# Minibinder design against a CENP-V/GFA domain-containing protein

Target sequence: MATAHYHGSCQCGSVSFEVDADLDHTVICNCSRCKRLGSTLAFAPREKFTLLSGEDKLSEYLFNKHKIHHFFCSTCGIESFAYADGPDGTPMVAVNANCLDGVDPRALKSQAFDGAAA

Starting binder: QFYEFFEQFVGDSEKKRKALRIIARIIKKLYPGDLEYQHWQLAFFAQELSKIKEESAEEIIEIAKEAEKKGSEEALKELYRVLKAIAEKDQ

All structures and outcomes here were computed, and none was tested by experiment.

## F9Y, E36L, Q47Y

Relative to the starting binder, the first reference, this design was expected to reduce affinity. In binder helix 3, E36 had hydrogen-bonded to target H70. Leucine cannot make that bond, and it also lost target F63. In helix 1, Y9 kept target H25 but gave up T26 and V27, while Y47 found no lasting contact.

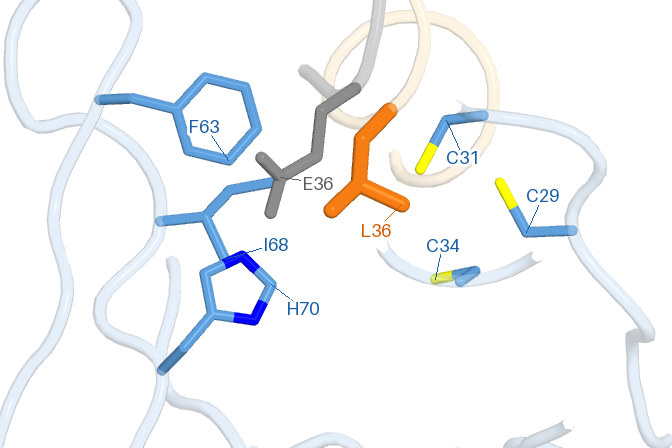
E36L beside target F63, I68 and H70, with the old side chain gray, the new one orange and target residues blue. The close-ups each come from a single predicted structure, whose polar contacts are dashed; the text counts only contacts that most of the models share.

## E36Y, F44Y, Q47F, Y80Q

A large reduction in affinity was expected from these mutations. The design could not be placed reliably on the target, so its contacts offered no explanation. Previously, binder F44 had rested on target F43, G86, P87 and M92, and Y80 in helix 5 on P87 and D88.

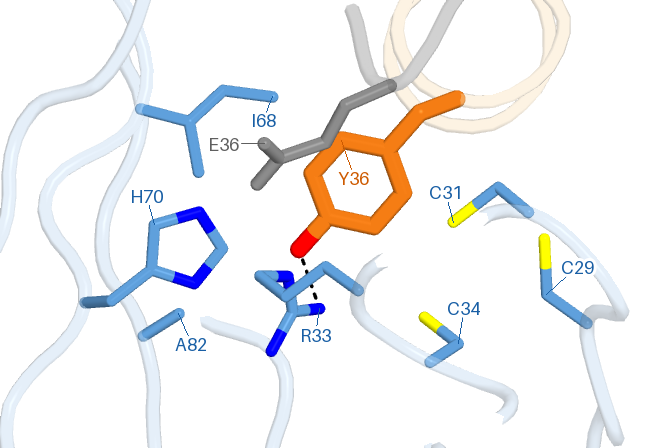
E36Y with target C29, C31, I68 and H70.

## Q8K, D34L, E36K, Y37P

This combination was expected to reduce affinity. Binder K36 preserved the glutamate's contacts, but K8 lost target F113, and L34, in the loop before helix 3, lost N64 and K65. Proline, lacking tyrosine's broad ring, left target K67 and I68 for N64 and may have distorted the helix.

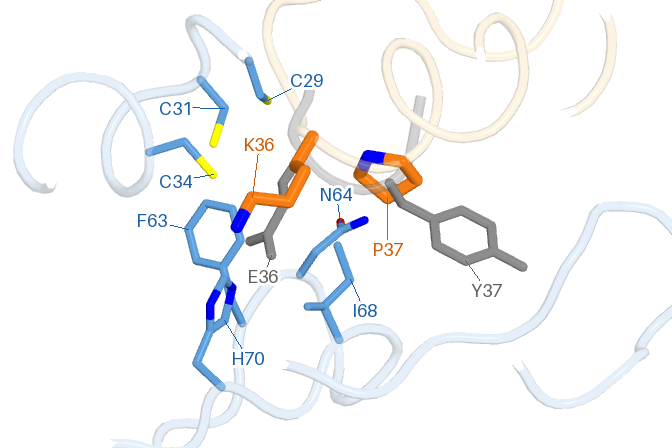
E36K and Y37P with target F63, N64, I68 and H70.

## F5A, Q8P, H39Q

These mutations were expected to enhance affinity, and the design became the reference. In binder helix 1, A5 still touched target F113 despite its smaller size, and P8 switched from F113 to Q111. In helix 3, Q39 kept target C29 and added F113. Removing the ring at position 5 may have made room for the flexible glutamine, though no mutation was tested alone.

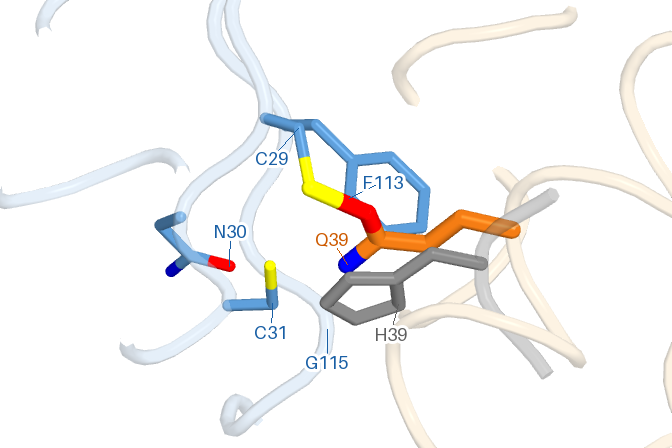
H39Q with target C29 and F113.

## L35W, E36K, Y37H

Expected affinity fell with this set. Binder L35 had touched target C31, and the larger tryptophan also reached C29, N30, F113, G115 and A118. However, K36 lost target F63, H37 lost K67 and I68, and the backbone of binder G33 no longer hydrogen-bonded to target N64. The added surface apparently could not offset these losses.

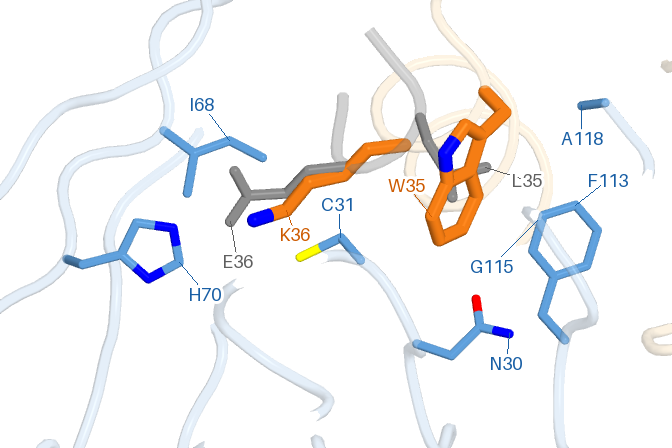
E36K and L35W with target C31, H70, F113 and G115.

## Q1K, E36Y, Q39Y

This design was expected to reduce affinity sharply. Binder Y36 retained the glutamate's partners, including the bond to target H70, but Y39 lost F113 and binder G33 and D34 let go of target N64. The new rings may have crowded the start of helix 3. At the binder's N-terminus, K1 lost only a faint contact with target A118.

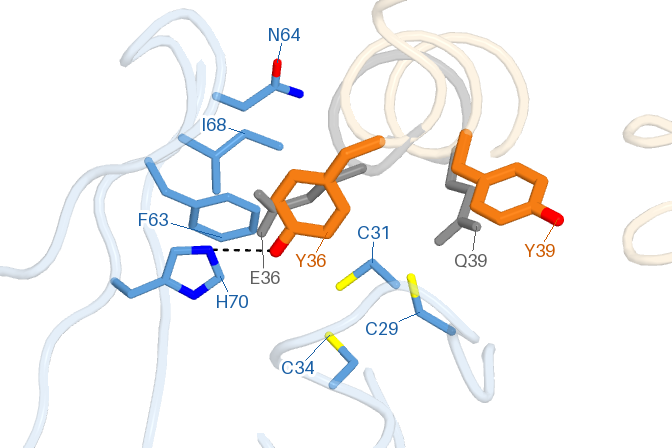
E36Y and Q39Y with target C29, C31, F63 and H70.

## F6R, Q41L, S50N, E73I

Together these were expected to reduce affinity. The binder shifted, and its charged R6 only brushed target N30, whereas phenylalanine had covered nonpolar V27 and F113. Binder L41 stayed against target P87 but could not reproduce glutamine's hydrogen bond to the D85 backbone. N50 settled against target H25, and I73 had no stable partner.

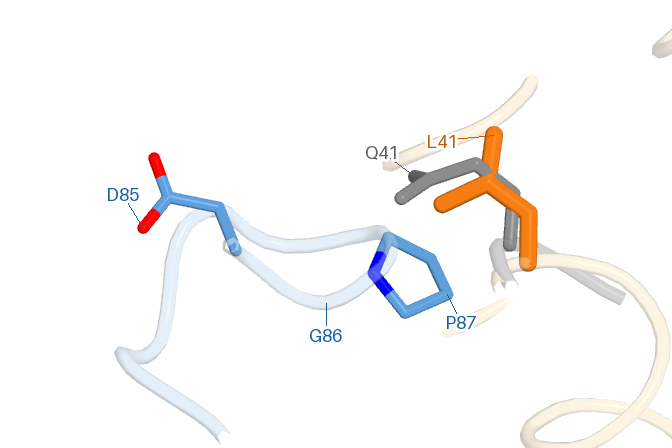
Q41L with target D85, G86 and P87.

## A5N, Q39L

Affinity was expected to stay about the same, and the reference was kept. Binder N5 touched target F113 as alanine had. L39 held target C29 and exchanged F113 for V27, plausibly an even trade between nonpolar surfaces.

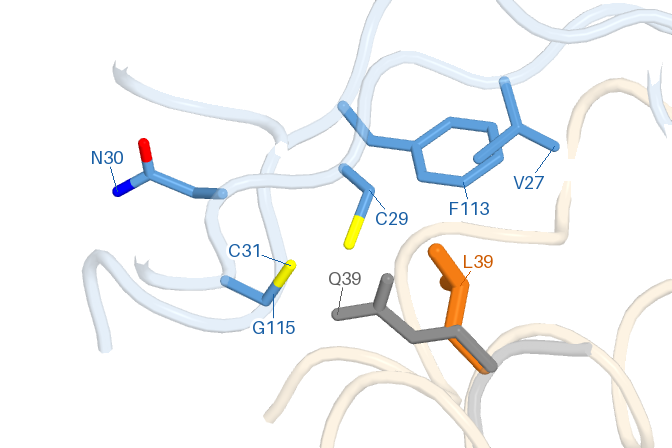
Q39L with target V27, C29 and F113.

## F2L, I63L

This pair left expected affinity essentially unchanged and was not carried forward. Near the binder's N-terminus, L2 maintained the contact with target F113, suggesting that an aromatic ring was unnecessary. Position 63, in helix 4, had no persistent target contact in either form.

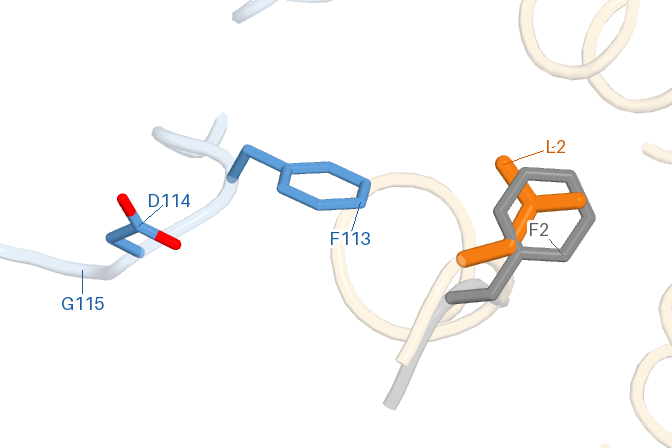
F2L beside target F113.

## F6N, F9L, G33F, E36S

The design was expected to reduce affinity. Binder N6 lost target V27 and barely reached F113, and L9 also lost V27. The short S36 kept only target C31, abandoning F63, I68 and H70. F33 preserved the bond to target N64, which used the binder's backbone. Smaller side chains probably left the interface underfilled.

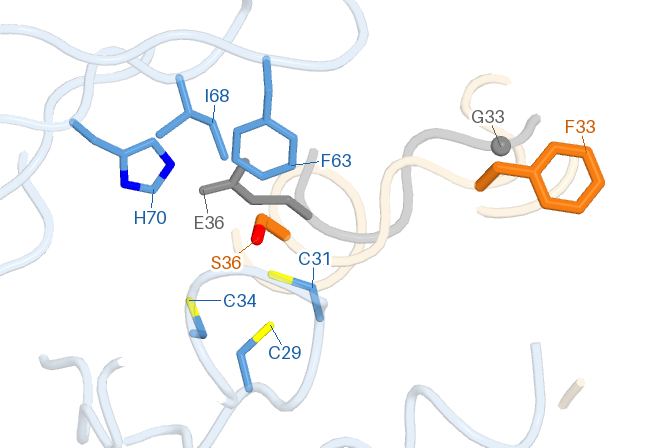
E36S and G33F with target C31, F63, I68 and H70.

## F9W, F44L, Q47M, L76Y

These mutations were expected to enhance affinity and were adopted into the reference. The broad indole of binder W9 added target T26 and Q111 to H25 and V27. L44 stayed on the nonpolar patch of target F43, P87 and M92, and Y76 in helix 5 newly reached P87. M47 traded a hydrogen bond to the target F43 backbone for contact with H25. Binder Y31 also gained target K67, and W40 gained M92. Wider packing was a likely cause, but no single mutation could be credited.

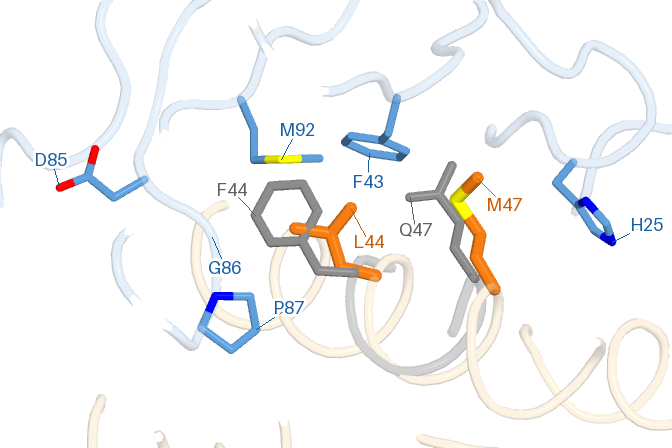
F44L and Q47M with target H25, F43, P87 and M92.

## W9T, Q39I, K77V

A reduction in affinity was expected here. Binder I39 kept target C29 and F113, and V77 kept D88, though without lysine's complementary charge. The clearest loss was at binder position 9, where the small threonine retained only H25 of tryptophan's target partners.

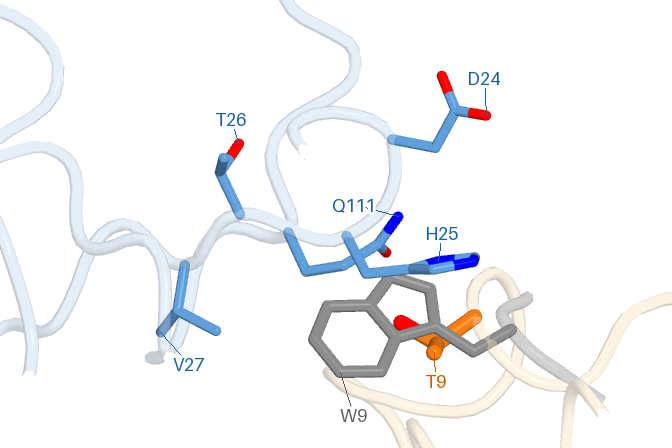
W9T with target H25, T26, V27 and Q111.

## E36Y, F45L, R81Y

Expected affinity dropped steeply with these mutations. Binder Y36 lay against target H70 without a hydrogen bond and lost F63. L45 scarcely reached target P87, where phenylalanine had rested, and Y81 lost arginine's marginal contact with D88. Binder L44 also left target F43, suggesting a disturbance along helix 3.

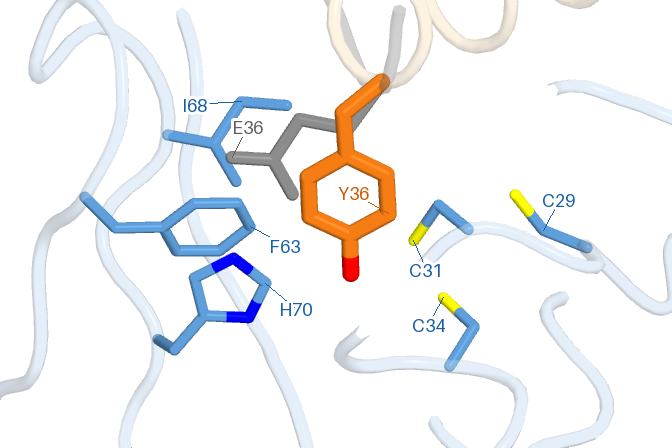
E36Y with target C31, F63, I68 and H70.

## A43T, E59K

The pair was expected to enhance affinity, giving a new reference. In binder helix 3, T43 kept alanine's contact with target F43, and its branched side chain also reached V27, probably filling a small gap. Binder R81 now rested on target D88. K59 in helix 4 made no lasting contact, though an indirect effect of the charge reversal remained possible.

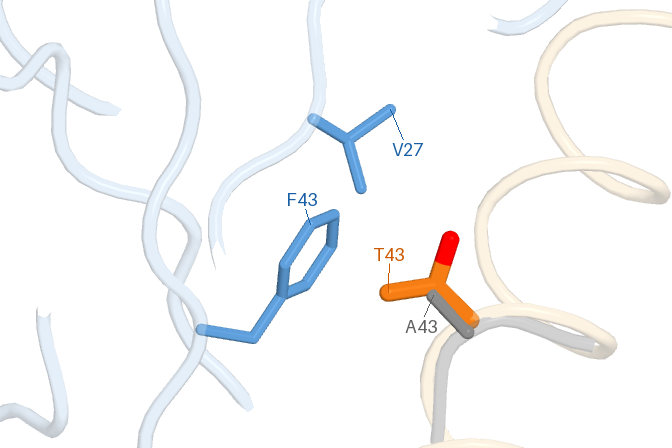
A43T with target V27 and F43.

## F2Y, W9Q, Y37E, Q41F

This set was expected to reduce affinity greatly. The binder moved, and its Q9 only grazed target Q111 and A112, leaving H25, T26 and V27. Binder E37 kept target K67 but lost nonpolar I68, Y2 moved from F113 to A117, and F41 added G86 beside P87. Losing the rings at positions 9 and 37 may have loosened the fit.

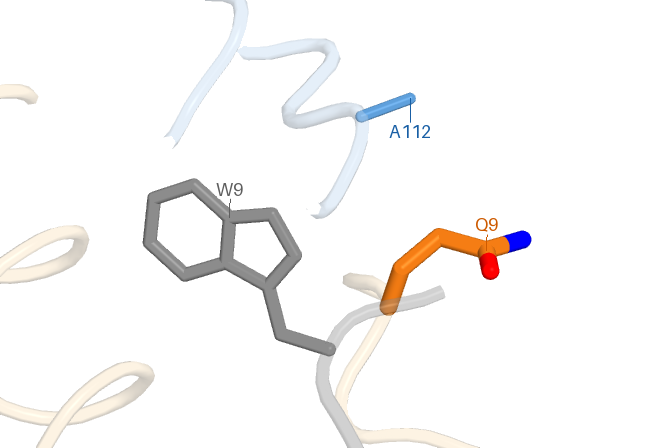
W9Q near target A112, with the old binder superimposed on the new pose.

## D34N, Q39N, L44N, F45L

These mutations were expected to reduce affinity. Binder N34 and L45 kept their predecessors' contacts, and N39 added a hydrogen bond to target N30. N44, however, lost target F43 and M92, likely because a polar amide suited that hydrophobic patch poorly. Binder K77 and R81 also parted from target D88.

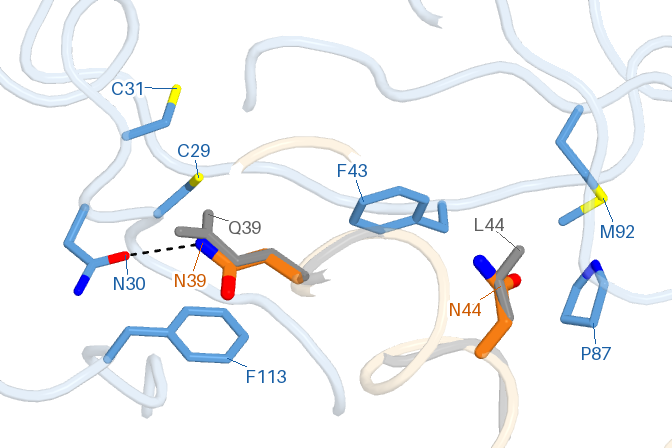
Q39N and L44N with target N30, F43, P87 and M92.

## F45L, K84L

Lower affinity was expected for this design. In binder helix 5, K84 had formed a salt bridge with target D88 and a hydrogen bond to T90, neither possible for leucine. L45 hardly touched target P87, and binder K77 and R81 lost D88. Both mutations plausibly loosened the hold on this target loop.

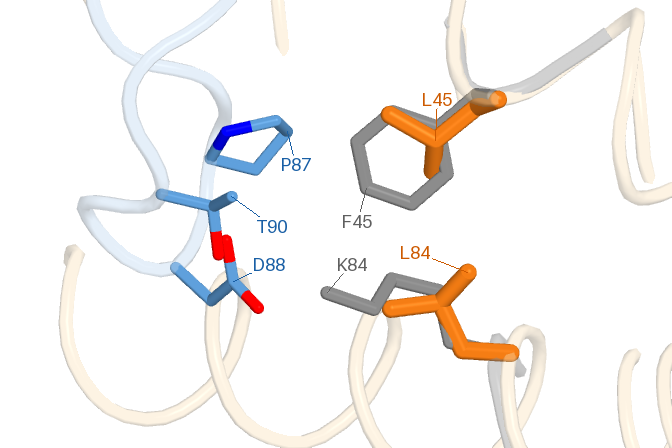
K84L and F45L with target P87, D88 and T90.

## The best design

The best design was the reference established by A43T and E59K, which also carried F5A, Q8P, F9W, H39Q, F44L, Q47M and L76Y. It had a confidently modelled interface and was expected to enhance affinity greatly over the start.

Final binder: QFYEAFEPWVGDSEKKRKALRIIARIIKKLYPGDLEYQQWQLTLFAMELSKIKEESAEKIIEIAKEAEKKGSEEAYKELYRVLKAIAEKDQ

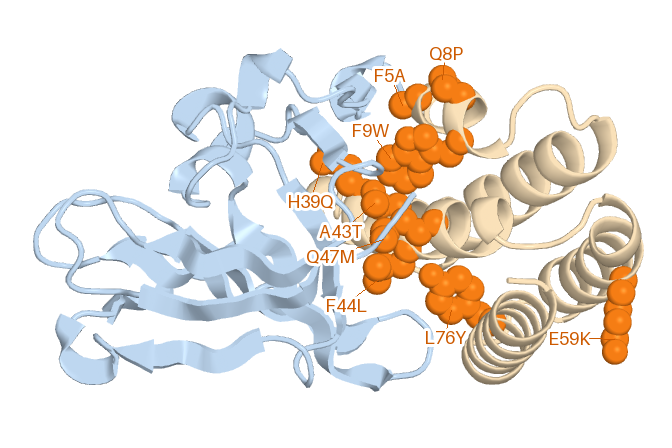
The final complex, with the target pale blue, the binder pale orange and side chains differing from the start as orange spheres.

## What the target wants

The predictions favored a hydrophobic core on binder helix 3. W40, never mutated, lay against target F43, I68, A82 to A84 and M92 to A94, supported by a small branched T43 and nonpolar L44. In helix 1, they favored large aromatics: F6 on target V27 and F113, and W9 across H25 to V27 and Q111. Binder positions 2, 5 and 39 tolerated some variation.

On one flank, they favored binder E36 bonding to target H70 and Y37 covering K67 and I68. On the other, they favored the rings of binder F45, Y76 and Y80 around target P87, with basic K77, R81 and K84 near acidic D88.

Mutations always came in groups, so individual effects remained inferences. Still, every design replacing binder E36 had lower expected affinity, most severely with tyrosine. The predictions also argued against shrinking position 9, replacing F6, Y37, Q41 or F45, making position 44 polar, and removing the charge at 84.